Engineer: What is the target?

Analyst: A bacterial RloB-like protein, possibly just one domain of it. Every structure and outcome here is a computed prediction, untested by experiment.

Engineer: The target sequence is: MANRGKAAGKKATAAGKPSDSRAGKRRDRNKRVGARVPELGYYLIVTDTEETEKNYFEGLRDSIPAELKDRIVIKVEKARTVELVRKALEMTGQESQYRIPWIVFDRDQVKDFDEIIRTAEKSGVGAGWSNPCFEIWLYAYFGEMPVIRESYTCCDRFAEKFEKVTGQKYSKNDRDIYRKLMQSGDEKKAIQLAERYYKKCVEDGKRKPSEMWPACRVHRLVEEIQRKVKDHEECV

The starting design, a 74-residue minibinder, is: GDDVIYLDLAGVKVIIEEVEDDDGDPVLIITYEAEEDDDFQIIEAMVANRAYLEKNGIDPSDYSKVEIIINILN

In silico complex, binder last:
């Protein structure tokens, strides 16, 4: 027996494992060939609906270079509690290729909005929240985030603005939503505006995301993705 | 494999196993056994287990598949 009389069960498998699974060790295979190519991190984006949020992020994924598209995985989990955080951790833990987990959700779609966000941040899960709803983030593409507390009103006002700017009716089932926002709006300015509103809430002494409206933090995910795509495109 | 690690993380029993599938490819199996369906407790255990894996050089990218099993024991 090859390991008879050996101390602990550890063998020098990097150099001399008897059934030589060292060639199966994946460390060398994780090296990136072509070091000149900027690295887009791997993302798992978990949305709590199959509607606008999913379509938006699928559109974003579909807009990046083809060789990078598999680095962004979008999943839907219909959870209204901290279960959303657990599911995101479970899904990313099942991947042999680590993906940075993010959950995307609205104030009005969950119970205990602030608790979910706090738990996510403490657990290494990005919290892509929107208050009152995801459409406040979409609205920022058109240069404003109106002071609207009620989600239903925000959706109606966004639908009116969307039609005025694009000439097309807004639908929560629109698979082309991201493309239309990019054609008629300004994503870089949307990111800057969302960050400005968030910072203003903090400066005004608001400490809980449930007290911050209009506001979102989903723009941080979008900014991070676009920065890495830009770095990739400028390589070579 | 007979390399099974047993942990108690945040009151959750965590079992880490390295096995081979039918094709001889390495598989990492992580089982969380919780007495209650408590998402906060299970989340805490998952975070702690990730730290354990990192500290002990157990890299999920070394495996062709990682399986997570959550059992509620009552």
């Amino acid at each position: 027996m090859a390991n008879r009389g050996k101390a602990a069960g550890k063998k020098a498998t990097a150099a001399g494992k008897p059934s030589d699974s060292r060639a199966g060790k994946r460390r060398d295979r994780n090296k990136r060939v072509g070091a000149r190519v900027p690295e887009l991190g791997y993302y798992l984006i978990v949305t709590d609906t199959e509607e606008t949020e999913k379509n938006y992020f699928e559109g974003l994924r579909d807009s990046i270079p083809a060789e990078l598209k598999d680095r962004i995985v979008i999943k839907v989990e219909k959870a209204r509690t901290v279960e959303l955080v657990r599911k995101a951790l479970e899904m990313t833990g099942q991947e042999s290729q680590y993906r940075i987990p993010w959950i995307v959700f609205d104030r009005d779609q969950v119970k205990d909005f602030d608790e979910i966000i706090r738990t996510a941040e403490k657990s290494g899960v990005g919290a892509g929240w929107s208050n009152p709803c995801f459409e406040i983030w979409l609205y920022a593409y058109f240069g404003e985030m109106p002071v609207i507390r009620e989600s239903y009103t925000c959706c109606d006002r966004f639908a009116e603005k969307f039609e005025k700017v694009t000439g097309q009716k807004y639908s929560k089932n629109d698979r082309d939503i991201y493309r239309k926002l990019m054609q008629s709006g300004d994503e870089k300015k949307a990111i800057q505006l969302a960050e400005r509103y968030y910072k203003k809430c903090v400066e005004d002494g608001k400490r809980k995301p449930s007290e911050m409206w209009p506001a979102c933090r989903v723009h941080r995910l979008v900014e991070e993705i676009q920065r890495k795509v830009k770095d990739h495109e400028e390589c070579v | 494999g007979d390399d099974v690690i047993y942990l108690d993380l945040a009151g959750v029993k965590v079992i880490i196993e390295e096995v081979e599938d039918d094709d001889g490819d390495p598989v990492l199996i992580i089982t969380y056994e919780a007495e209650e369906d408590d998402d906060f407790q299970i989340i805490e255990a998952m975070v702690a287990n990730r730290a354990y894996l990192e500290k002990n050089g157990i890299d999920p990218s070394d495996y062709s598949k990682v399986e997570i099993i959550i059992n509620i024991l009552n």

Where does it sit?

Analyst: The binder's first helix lies against two target helices, one bearing V82, V85, R86 and L89, the other E115, T119 and S123. Its fourth strand runs past target E90, G93 and Q94, and one of its loops reaches target S96.

Engineer: Is the interaction likely to be reinforced by I68S, in the binder's fourth strand?

Analyst: No, likely undermined, and severely. I68 rests against target E90, G93 and Q94, whereas the serine mutant has no reliable placement. A small polar side chain probably cannot cover the surface that glycine leaves open.

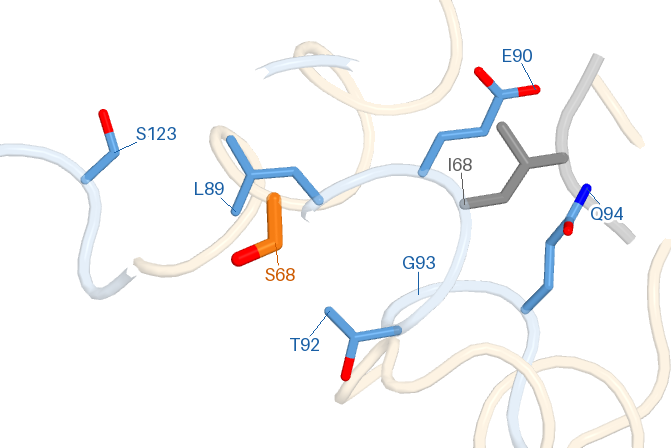
I68S overlaid on the earlier pose near target E90, G93 and Q94, with the old side chain gray, the new one orange and target residues blue. The close-ups each come from a single predicted structure, whose polar contacts are dashed; only those that persist from model to model count as bonds in the text.

Engineer: Does I43L, in the first helix, weaken or strengthen the association?

Analyst: It is predicted to weaken it greatly. I43 nestles among target V85, R86, L89 and T119, and with leucine the binder's position becomes uncertain. The two are isomers, so branching seems to matter here.

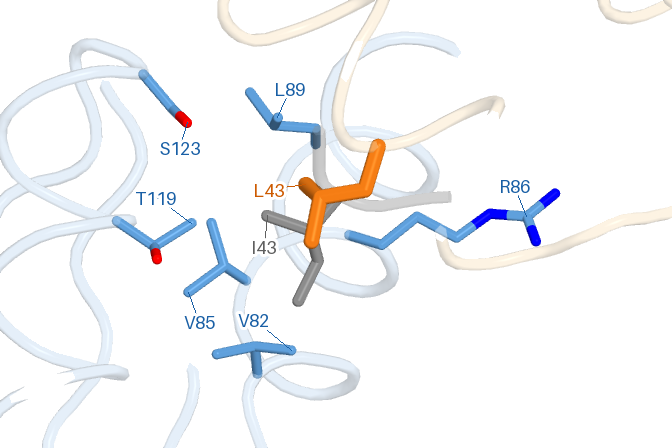
I43L with target V85, R86, L89 and T119.

Engineer: Is P60K, in a binder loop, harmful or helpful to the complex?

Analyst: Helpful, in the predictions. Proline only grazes target E95 and S96. Lysine hydrogen-bonds to the backbone of T92 and E95 and lies against Y98, plausibly because its amine suits exposed carbonyls at a helix end.

The binder also shifts. Its R50 gains a hydrogen bond to the backbone of target S123, its I70 meets R86, and its Y63 replaces S61 as backbone partner to S96. This mutant becomes the working design.

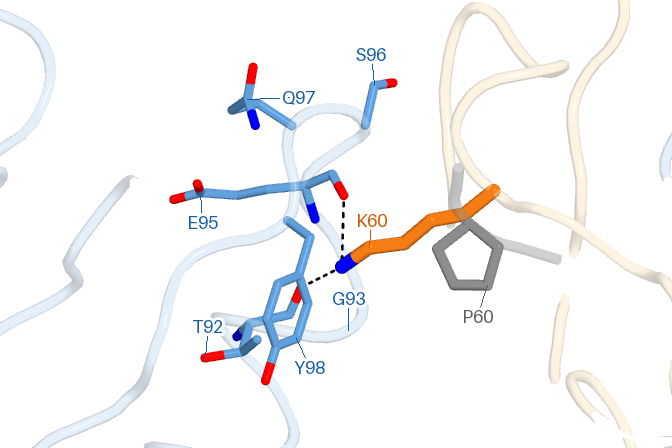
P60K with target T92, E95 and Y98.

Engineer: How does I43Y change affinity?

Analyst: It probably lowers it sharply. Isoleucine's fit among target V85, R86, L89 and T119 gives way to no dependable pose. The aromatic ring may be too bulky for that space.

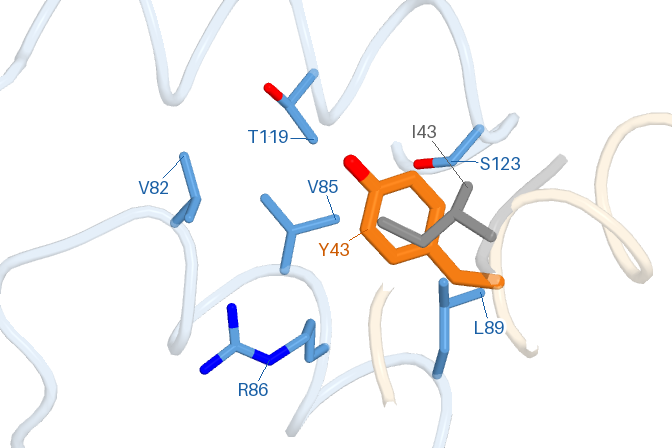
I43Y with target V85, R86, L89 and T119.

Engineer: Can the loop swap S61E be regarded as beneficial for engaging the target?

Analyst: No, it is predicted to be inconsequential. Serine brushes target S96, and after a shift glutamate only skims R29, S96, Q97 and Y98. Neither makes a firm contact, and S61 stays.

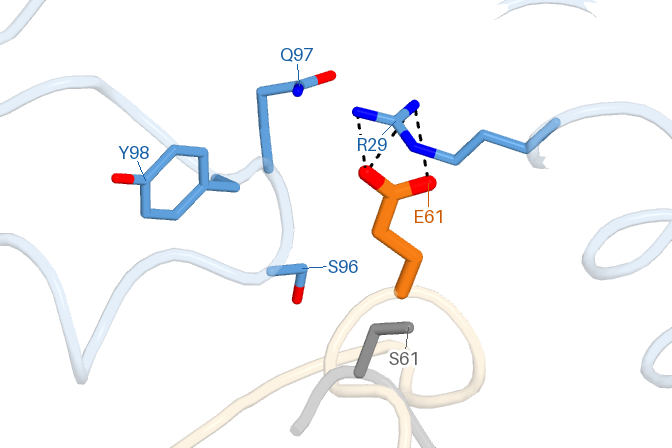
S61E with target R29, S96, Q97 and Y98.

Engineer: Comment on whether F40M, in the first helix, favours or disfavours binding.

Analyst: It is expected to do neither. Phenylalanine touches target V82 and E115, while methionine touches V82 and T119. The binder moves, and its I70 leaves R86. Either hydrophobic side chain appears adequate over V82, and F40 is retained.

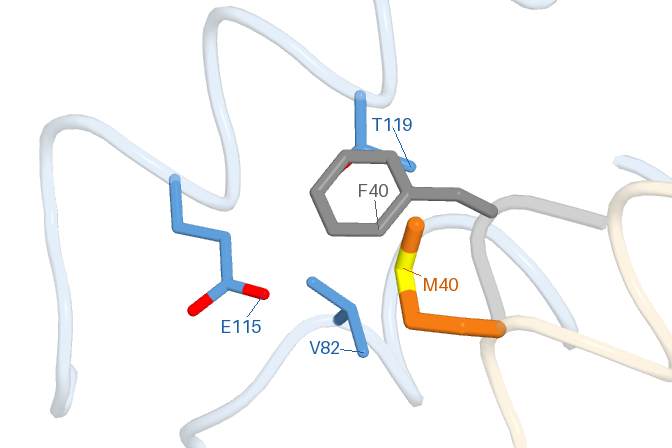
F40M with target V82, E115 and T119.

Engineer: Is the interaction likely to be reinforced by I68V?

Analyst: No, likely left as is. Valine keeps target E90 and Q94 but loses G93. In the adjusted pose, binder D37 forms a salt bridge with R86, and binder K60 and S61 engage S96, while I70 loses R86. These changes may cancel out. The working design keeps isoleucine.

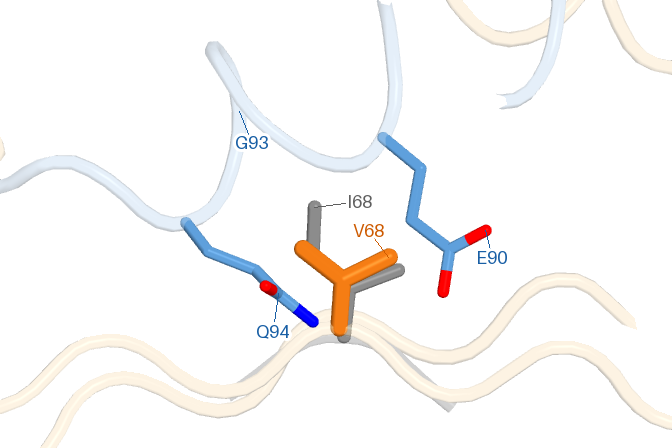
I68V with target E90, G93 and Q94, the old binder overlaid on the new pose.

Engineer: Does K60I weaken or strengthen the association?

Analyst: It weakens it substantially, as modelled. Isoleucine cannot make lysine's side-chain hydrogen bonds to the backbone of target T92 and E95, and the Y98 contact goes too. The binder sits differently, with I60 making no lasting contact.

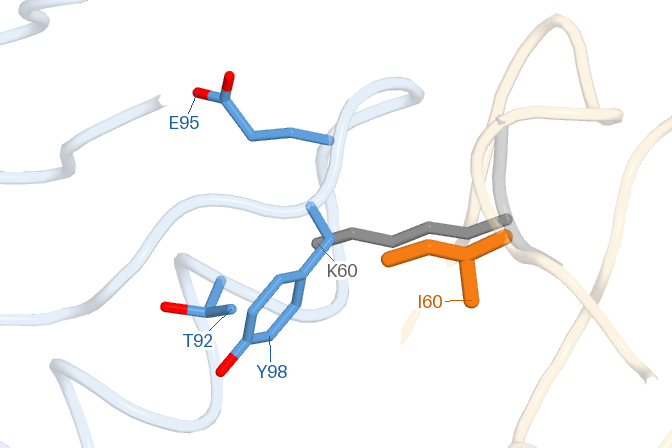
K60I with target T92, E95 and Y98, the old binder overlaid on the new pose.

Engineer: Is E67F, in the fourth strand, harmful or helpful?

Analyst: It is predicted to be very harmful. The mutant has no trustworthy pose, although E67 only brushes target N3. So faint a contact does not explain the result.

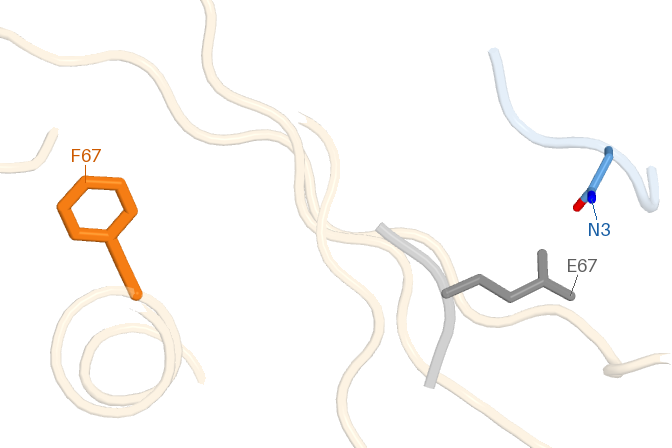
E67F overlaid on the earlier pose, with target N3.

Engineer: How does I68L change affinity?

Analyst: It probably raises it. Leucine keeps target G93 and Q94 and gives up E90. As the binder shifts, its D37 forms a salt bridge with R86, D39 leans on that arginine and V66 reaches E95, while M46 and I70 leave R86.

Leucine's shape may seat the strand better. The D37 bridge alone is an unlikely explanation, since it also appears with valine. The working design now carries P60K/I68L.

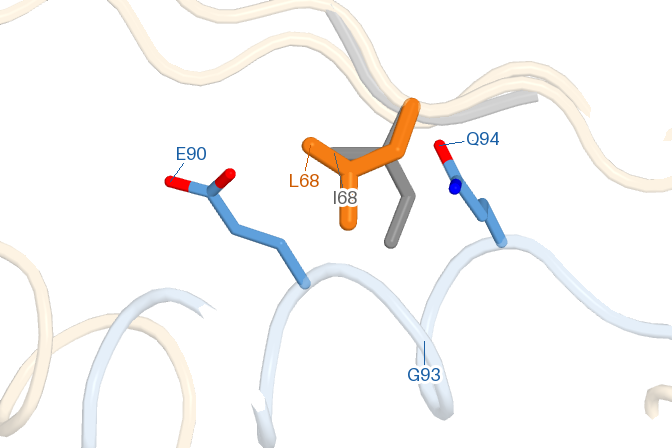
I68L with target E90, G93 and Q94, the old binder overlaid on the new pose.

Engineer: Can V47D, in the first helix, be regarded as beneficial?

Analyst: No, it is predicted to be strongly detrimental. Aspartate keeps valine's contact with target S123 and even adds a hydrogen bond to it. The pose shifts, with binder M46 regaining R86 and D39 no longer leaning on it. Partly burying a charge probably costs more than the new bond repays.

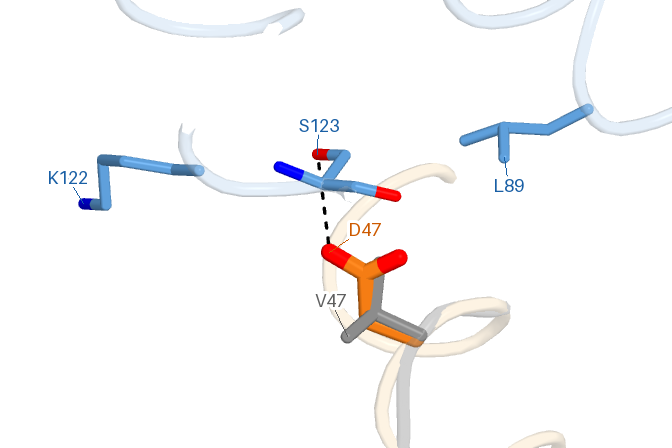
V47D with target L89, K122 and S123, the old binder overlaid on the new pose.

Engineer: Comment on whether R50H, further along that helix, favours or disfavours binding.

Analyst: It heavily disfavours predicted binding. Arginine hydrogen-bonds to the backbone of target S123, and the histidine mutant finds no convincing placement. Histidine is shorter and mostly neutral, so it may not serve that helix end.

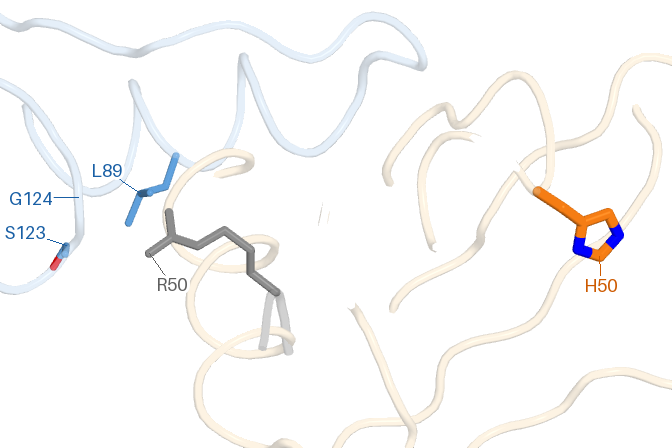
R50H overlaid on the earlier pose, with target L89, S123 and G124.

Engineer: Is the interaction likely to be reinforced by K60L?

Analyst: No, likely undermined by a wide margin. In the working design, K60 bonds to the backbone of target T92 and E95, lies against Y98 and makes a backbone hydrogen bond with it. Leucine holds none of these, and the binder takes another pose. As with isoleucine, a branched hydrocarbon seems ill suited to this polar spot.

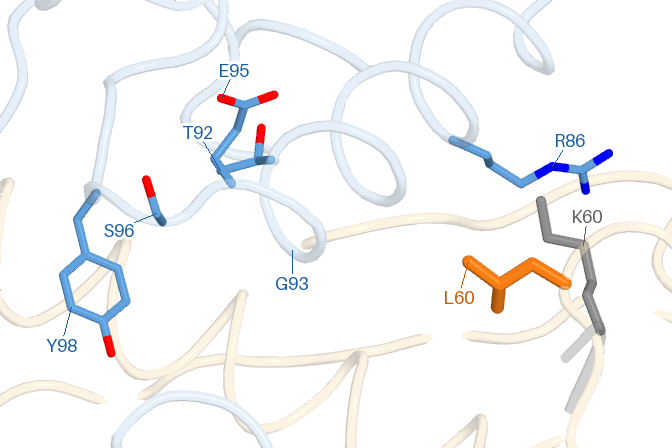
K60L with target T92, E95, S96 and Y98.

Engineer: Does I43V weaken or strengthen the association?

Analyst: It is expected to weaken it considerably. Valine still touches target V85, R86, L89 and T119, but the binder shifts. Its D39 comes close to the like-charged target E83, and its V66 loses E95 and S96, although L68 gains a backbone hydrogen bond to Q94. Being one carbon smaller, valine may underfill the site.

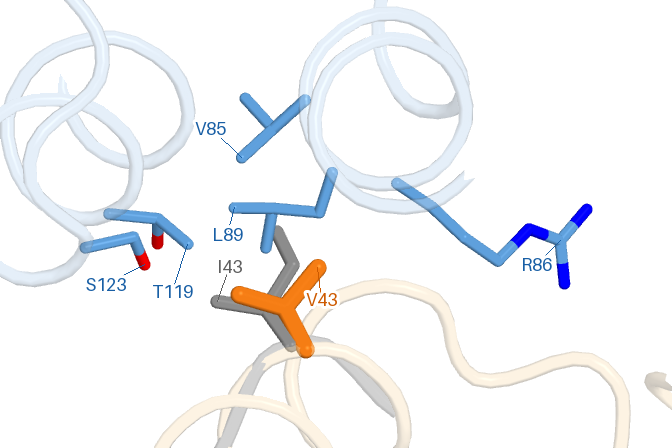
I43V with target V85, R86, L89 and T119, the old binder overlaid on the new pose.

Engineer: Is the loop swap D59V harmful or helpful?

Analyst: Markedly harmful, by prediction. Aspartate lies against target Y98 and hydrogen-bonds to it. Valine has no consistent contact, and the binder settles differently. Losing the polar group may release this loop from the tyrosine.

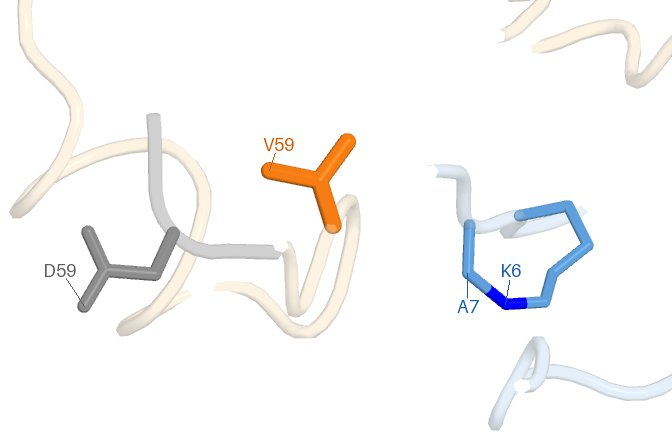
D59V with target K6 and A7, the old binder overlaid on the new pose.

Engineer: How does K65G, in the fourth strand, change affinity?

Analyst: It probably lowers it a great deal. Lysine merely grazes target S96, and glycine keeps no regular contact in a changed pose. The contacts explain little, though glycine's flexibility could unsettle the strand.

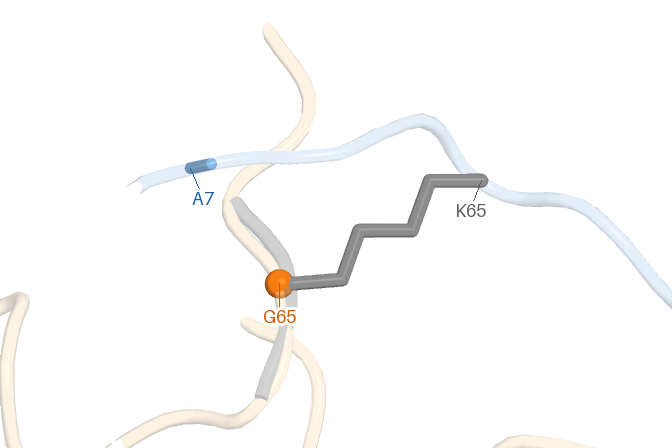
K65G with target A7, the old binder overlaid on the new pose.

Engineer: Which design comes out best overall?

Analyst: P60K/I68L, predicted to be far better than the start, with a confidently modelled interface. Its sequence is: GDDVIYLDLAGVKVIIEEVEDDDGDPVLIITYEAEEDDDFQIIEAMVANRAYLEKNGIDKSDYSKVELIINILN

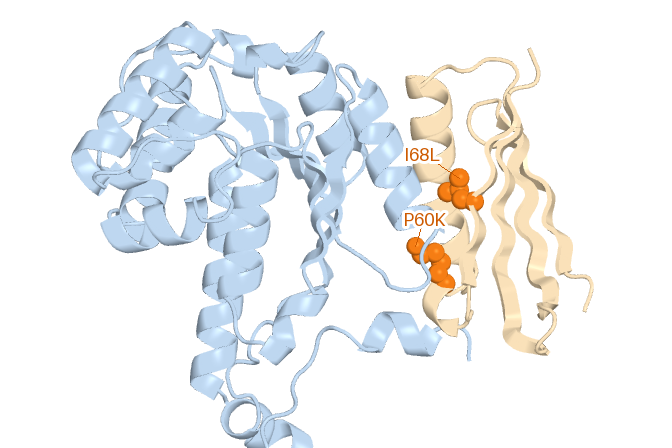
The final complex, with the target pale blue, the binder pale orange and the side chains changed from the start as orange spheres.

Engineer: What does this target want from a binder?

Analyst: The predictions favour a closely fitted hydrophobic centre. That means isoleucine at binder position 43, among target V85, R86, L89 and T119, and leucine at 68, over G93 and Q94. Valine suits 47, and phenylalanine or methionine serves at 40.

Around that centre they favour polar anchors: binder K60 and R50 reaching the target's backbone at its helix ends, and D59 bonding to Y98. Binder D37 and D39 pair with target R86, though neither is varied here.

They disfavour leucine, valine or tyrosine at 43, serine at 68, aspartate at 47, histidine at 50 and branched hydrophobic residues at 59 or 60. Position 61 tolerates glutamate, but slight contact is no guarantee of freedom, as E67F and K65G are both predicted to cost heavily.